Engineer: The target is a PadR N-terminal domain-containing transcription regulator from Cyanophyceae: MAKYKTNEVIVLSALEEDLLTVLMGKGEQYGLKILEIVNQARQLYKIPELKIGSLYPTLQRMEKQNLIVSQQLECRRYYSITAYGRDALTSTNAYRKQLAEYSGDLI

The starting binder is a nanobody: QVQLVETGGGLVQPGGSLKLSCAASGSISDDYRVGWYRQAPGKQRELVATMYDEDYTSSEDSVKGRFTISRDNAKNTVYLQMNSLKPEDTAVYYCNALGLTPGAKSYWGQGTQVTVSS

This is the structural model for those sequences.
């Protein structure tokens, strides 16, 4: 039984959103592969590389917040999005959309 | 606490179909993400498909459009429908239930062999 409740709206940081987006699409993945995927996109858009030193502390914090869980499989630790993590993506999108609406944007 | 038993593996010709079943001895509905993994000889075990609920599934690119994960809550059973099978799909297939709470454990079945060969 999960002890964490989702009665609070969460707005994710940009990095948290990126990491959850990758995990949402992949179903699960280990850290260095997540880093590779994010950096492929960052390179395409000329965004500075995500470093290991930013990645792993963020993953650790997100797991503590129950946005993700992990399991050891063979020699790697794999991360997966939780139901709460999916709700957080939805809430973040809704907040940004509402902010755009109040600012006069059409989409 | 959760025991998983896979059935339905076997020998099938290329282009054929097979349906794997994973019976769970404990409740795995909202508390677990269920998934199918496979391990070919000499390779590491890899994710094939996952299911959080009926509206939220994911699968690897190499099996998209061919493999479908589903569940029957009344029977506490997870399925993998495998169509258009290729020799490259030959592997031992494992059912997994991954707990969705901090510190939660994952549970694995014993595996079932799928062999795609002429």
């Amino acid at each position: 039984m999960a002890k964490y409740k989702t009665n609070e709206v969460i707005v994710l940081s940009a990095l948290e959103e990126d990491l959850l987006t990758v995990l949402m699409g992949k179903g699960e993945q280990y850290g260095l592969k997540i880093l590779e995927i994010v950096n492929q996109a960052r390179q395409l858009y000329k965004i500075p590389e995500l470093k290991i030193g930013s990645l792993y502390p963020t993953l650790q914090r997100m797991e503590k917040q129950n946005l993700i869980v992990s399991q050891q499989l063979e020699c790697r630790r794999y991360y997966s999005i939780t139901a709460y993590g999916r709700d957080a993506l939805t809430s973040t999108n809704a907040y940004r959309k509402q902010l755009a609406e109040y600012s006069g944007d059409l989409i | 606490q959760v025991q998983l038993v896979e059935t339905g593996g076997g020998l099938v010709q290329p282009g054929g179909s097979l349906k794997l079943s994973c019976a769970a001895s404990g409740s795995i509905s909202d508390d677990y993400r269920v998934g199918w993994y496979r391990q070919a000889p000499g390779k590491q075990r890899e994710l094939v498909a996952t299911m959080y609920d009926e509206d939220y599934t994911s699968s690897e690119d190499s099996v998209k459009g061919r493999f479908t994960i589903s569940r029957d809550n009344a029977k506490n059973t997870v399925y993998l429908q495998m169509n258009s099978l290729k020799p490259e799909d030959t592997a031992v297939y494992y059912c997994n239930a991954l707990g969705l709470t901090p510190g939660a454990k994952s549970y694995w079945g014993q595996g079932t062999q799928v062999t795609v060969s002429s």

With each chain numbered sequentially, where does it sit?

Analyst: On the target's strands around Glu28, Gln71 and Ser80, and the neighboring helices bearing Met24 and Arg86. All structures and binding outcomes here are computed, not measured. Each design is compared with the reference, the best so far.

Engineer: In the binder's CDR3, Leu100 rests on target Thr82, while Thr101 grazes Met1, Asn66 and Val69. How does Leu100Phe+Thr101Ala affect predicted binding?

Analyst: It decreases, and no reliable pose emerges. The ring may be too bulky beside Thr82, but either substitution could be responsible.

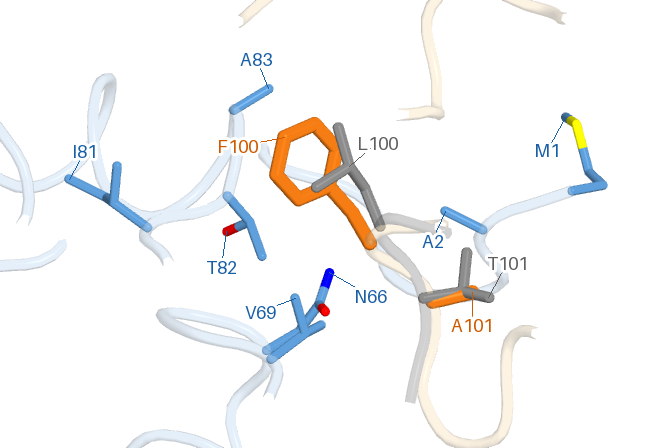
Leu100Phe+Thr101Ala overlaid on the earlier pose near Asn66, Val69 and Thr82, with old side chains gray, new ones orange and target residues blue. In every panel, a dashed line is a polar contact in that particular model; the text follows the consensus of the predictions, so the two can differ.

Engineer: Binder Asp31 brushes target Met1, and Ser58 hydrogen-bonds to the Gly25 backbone. Does Asp31Glu+Ser58Phe enhance predicted affinity?

Analyst: Yes, and this becomes the reference. Glu31 has no stable contact, while Phe58 lies against target Lys26 and Gly27. Glycine leaves backbone exposed for a ring to cover, which may explain the gain, though neither substitution is isolated.

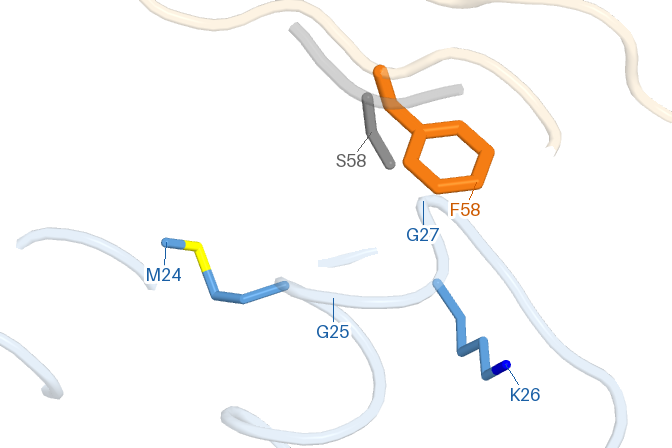
Ser58Phe beside target Gly25, Lys26 and Gly27.

Engineer: Binder Tyr52 packs against target Ile81 and hydrogen-bonds to its backbone; Asn96 skims Gln71. Is predicted binding weaker or stronger with Tyr52Asn+Asn96Lys?

Analyst: Much weaker, with no trustworthy pose. Asparagine probably cannot replace the ring's reach and surface, and the long, charged lysine may also fit poorly.

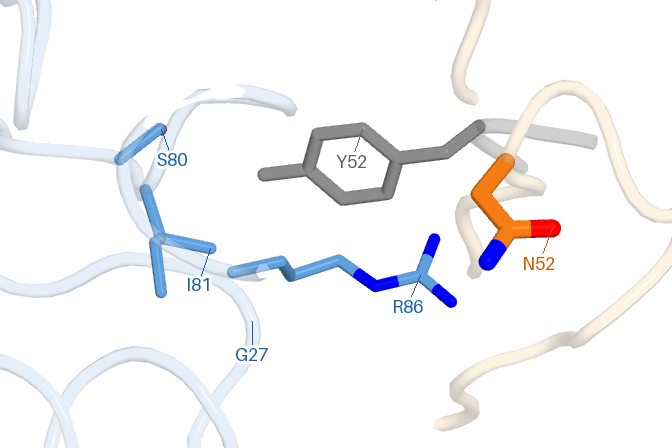
Tyr52Asn overlaid on the earlier pose near target Gly27 and Ile81.

Engineer: Binder Gly99 hardly touches target Val69. How does modelled binding shift with Gly99Thr?

Analyst: Upward, so Thr99 is kept. It still only grazes Val69, but binder Tyr52 gains a hydrogen bond to the Gly27 backbone. Threonine may restrict CDR3's flexibility; its own contacts don't explain the gain.

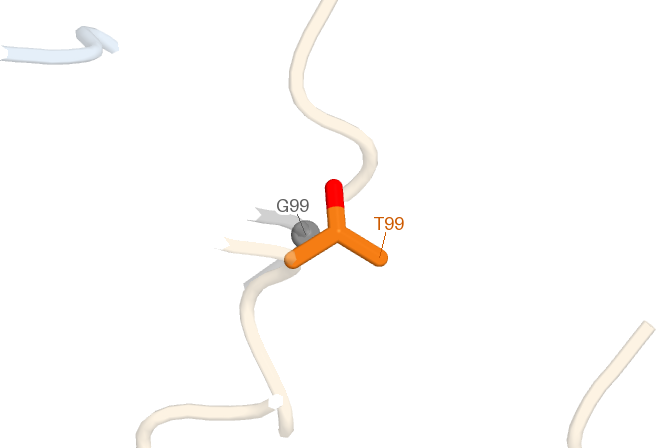
Gly99Thr, with no target residue close enough to draw.

Engineer: Binder Asp30 has no lasting contact, and Tyr56 lies against target Met24 and Arg86. How does Asp30Ser+Tyr56Phe compare with the reference?

Analyst: It is predicted to bind comparably, so the reference stands. Ser30 stays free, and Phe56 adds target Ile81 to its contacts, while Tyr52 loses its Gly27 bond. The hydroxyl at 56 seems dispensable.

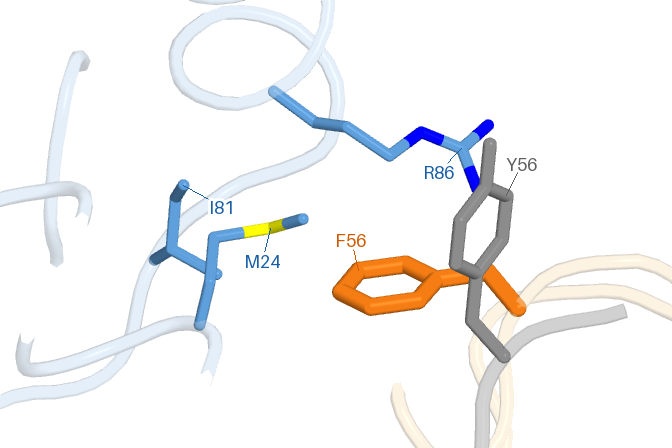
Tyr56Phe among target Met24, Ile81 and Arg86.

Engineer: Binder Arg33 forms a salt bridge with target Glu28 and a hydrogen bond with Ser80; Ser106 hydrogen-bonds to Gln71. Is Arg33Tyr+Ser106Arg harmful or helpful?

Analyst: Very harmful, the predictions suggest, and the pose is uncertain. Tyrosine cannot supply Glu28's countercharge, and arginine may crowd Gln71.

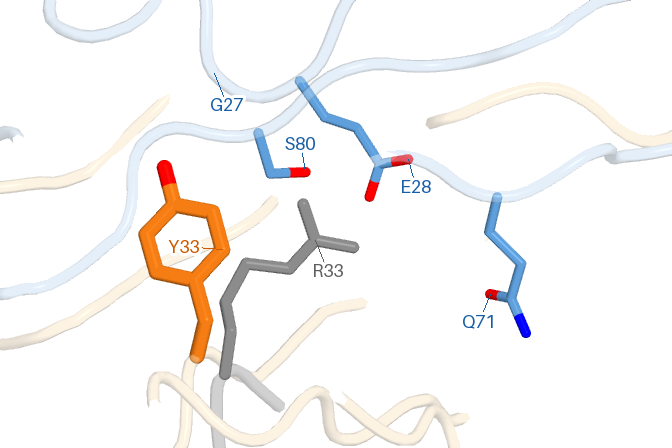
Arg33Tyr near target Glu28 and Ser80.

Engineer: Binder Phe58 covers target Lys26 and Gly27, and Leu98 leans on Gln71. What is the predicted effect of Phe58Tyr+Leu98Phe?

Analyst: Binding decreases sharply, with no dependable pose. Both side chains grow, so either might overfill a close fit.

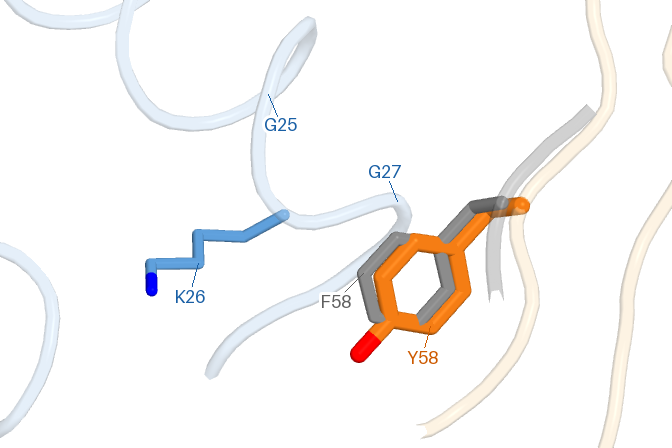
Phe58Tyr beside target Gly25, Lys26 and Gly27.

Engineer: Binder Thr101 brushes target Asn66 and Val69, and Ser106 bonds to Gln71. Is affinity expected to improve with Thr101His+Ser106Ala?

Analyst: No, it diminishes. His101 reaches target Met1 and Tyr4, while Ala106 touches Gln71 but has no hydroxyl to bond with it. Binder Tyr52's bond to Gly27 also disappears. Those losses may outweigh the new packing.

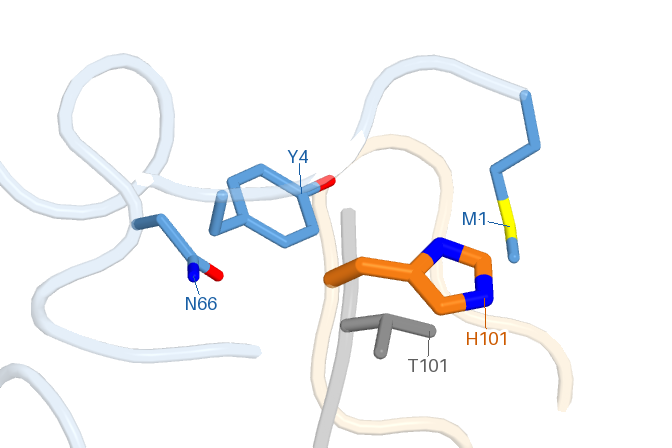
Thr101His near target Met1, Tyr4 and Asn66.

Engineer: Binder Thr50 has no steady partner, and Ser106 has its Gln71 bond. Weaker or stronger in the model: Thr50Val+Ser106Asn?

Analyst: Far weaker. Yet Asn106 keeps the hydrogen bond and packs against target Gln71, while Val50 makes no stable contact. The contacts leave this drop unexplained.

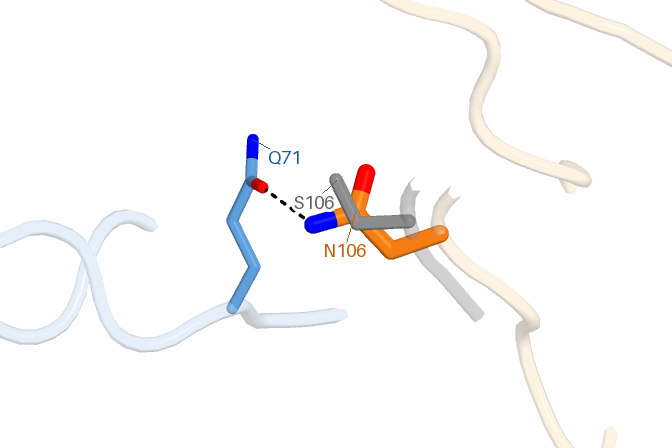
Ser106Asn beside target Gln71.

Engineer: Binder Arg33 pairs with target Glu28 and Ser80, and Tyr56 rests on Met24 and Arg86. Does predicted binding shift with Arg33Tyr+Tyr56Gln?

Analyst: Steeply downward, without a credible pose. Both designs containing Tyr33 fare badly, which suggests the salt bridge matters, although this one also removes the ring at 56.

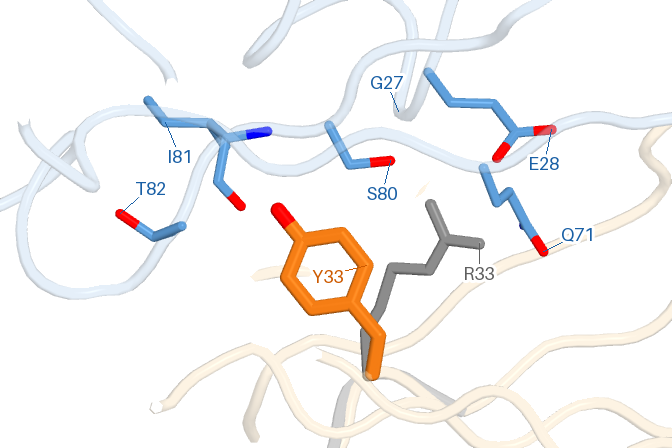
Arg33Tyr overlaid on the earlier pose near target Glu28 and Ser80.

Engineer: Binder Thr101 skims target Asn66 and Val69, and Ala104 sits against Val69. Following Thr101Arg+Ala104Trp, how does the binder compare?

Analyst: It is predicted to bind far worse than the reference, and its placement is unreliable. Two large side chains may be more than CDR3 can fit against this surface.

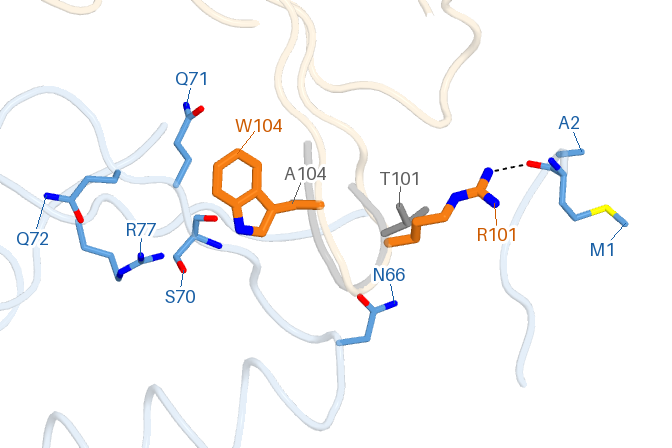
Thr101Arg+Ala104Trp near target Asn66, Ser70 and Gln71.

Engineer: Binder Val34 makes no steady target contact, while Tyr56 meets Met24 and Arg86. Is Val34Phe+Tyr56Phe harmful or helpful?

Analyst: Helpful, by prediction, and it becomes the reference. Phe56 again adds Ile81, and Phe34 has no stable contact. Binder Tyr37, Gln39 and Gln44 gain contacts with target Tyr78, Glu74 and Arg76 respectively, though Arg33 loses its Ser80 bond and Tyr37 its packing on Glu28. Since the earlier Phe56 design was neutral, Phe34 may be adjusting the nanobody from within, but it is never tried alone.

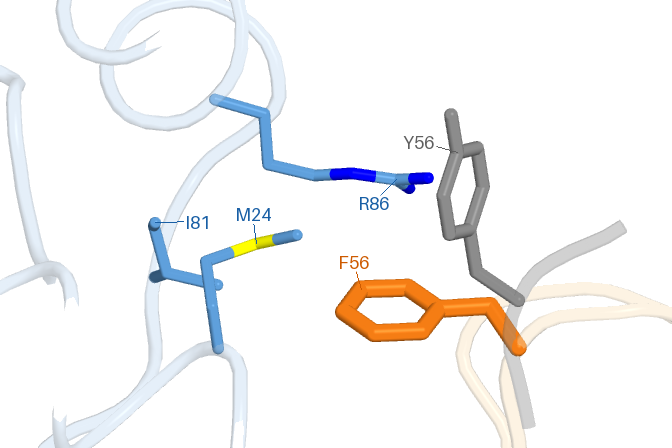
Tyr56Phe against target Met24, Ile81 and Arg86.

Engineer: Binder Phe58 now spans target Met24 through Gly27, and Asn96 hydrogen-bonds to Gln71. How would you classify the computed effect of Phe58Asn+Asn96His?

Analyst: Greatly decreased binding. Asn58 bonds to the Met24 and Gly25 backbones and still touches Lys26 and Gly27, and His96 keeps the Gln71 bond. However, the framework contacts just gained vanish. Polar bonds may be poor compensation for the ring, or histidine may disturb the fit.

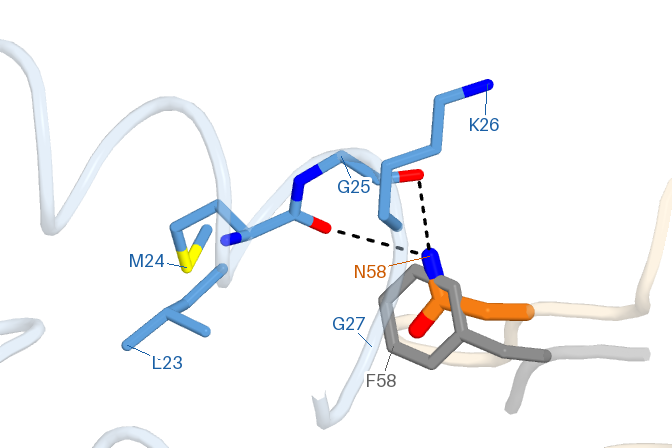
Phe58Asn beside target Met24 through Gly27.

Engineer: Binder Asp53 forms a salt bridge with target Arg86. Does Asp53Ser enhance predicted affinity?

Analyst: No, it is comparable, and Asp53 stays. Ser53 makes no lasting contact; binder Tyr37 gains a bond to Gln71, and Gln44 leaves Arg76. The bridge seems to contribute little, perhaps because water competes for both charges.

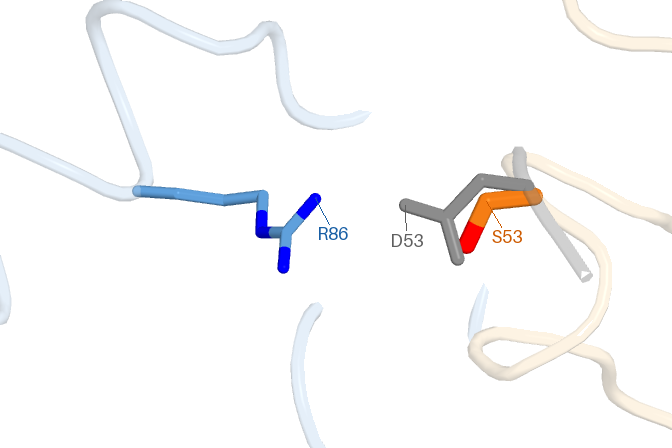
Asp53Ser near target Arg86.

Engineer: Neither Asp30 nor Lys105 of the binder steadily touches the target. Is modelled binding weaker or stronger with Asp30Ser+Lys105Glu?

Analyst: Stronger, making this the reference. Neither new residue has a stable contact, though binder Arg45 gains a backbone hydrogen bond to target Glu74. Altered charge or loop shape might contribute, but the cause is unclear.

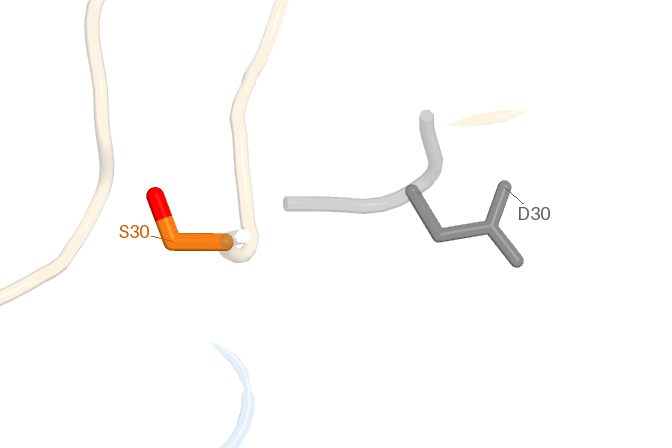
Asp30Ser, with the old binder overlaid on the new pose and no target residue near enough to draw.

Engineer: Binder Tyr52 packs against target Gly27 and Ile81 and bonds to the Gly27 backbone; Asn96 bonds to Gln71. How does predicted binding shift with Tyr52Thr+Asn96Gln?

Analyst: Far downward, with no convincing pose. Shortening Tyr52 again accompanies a large loss, but both such designs also change Asn96, so the two effects can't be separated.

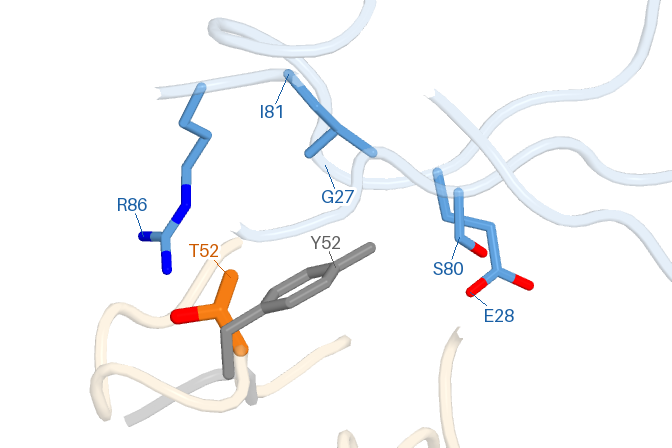
Tyr52Thr overlaid on the earlier pose near target Gly27 and Ile81.

Engineer: Which design is best overall?

Analyst: The one with Asp30Ser+Asp31Glu+Val34Phe+Tyr56Phe+Ser58Phe+Gly99Thr+Lys105Glu. It has a confidently modelled interface and is predicted to bind far better than the start: QVQLVETGGGLVQPGGSLKLSCAASGSISSEYRFGWYRQAPGKQRELVATMYDEDFTFSEDSVKGRFTISRDNAKNTVYLQMNSLKPEDTAVYYCNALTLTPGAESYWGQGTQVTVSS

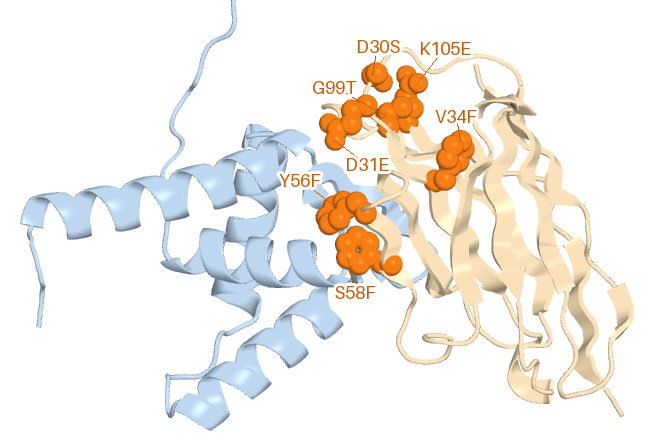
The final complex, with the target pale blue, the binder pale orange and the substituted side chains as orange spheres.

Engineer: What does this target want from a binder?

Analyst: The predictions favor aromatic rings in CDR2: Tyr52 against target Gly27 and Ile81, phenylalanine or tyrosine at 56 against Met24 and Arg86, and Phe58 across Met24 through Gly27. They favor positively charged Arg33 and the hydroxyl of Tyr37 for target Glu28, and compact, polar Asn96 and Ser106 for Gln71. Binder framework residues extend the interface over target Leu73, Glu74, Arg76 and Tyr78, while Asp53's charge appears optional.

Modest side chains seem to suit the CDR3 contacts, with Leu98 on target Gln71, Leu100 on Thr82 and Ala104 on Val69. Phe34, Thr99 and Glu105 accompany predicted gains despite little or no direct contact. The predictions argue against enlarging the CDR3 contact residues, removing Arg33's charge or swapping the CDR2 rings for polar, nonaromatic side chains, though that evidence comes from paired substitutions.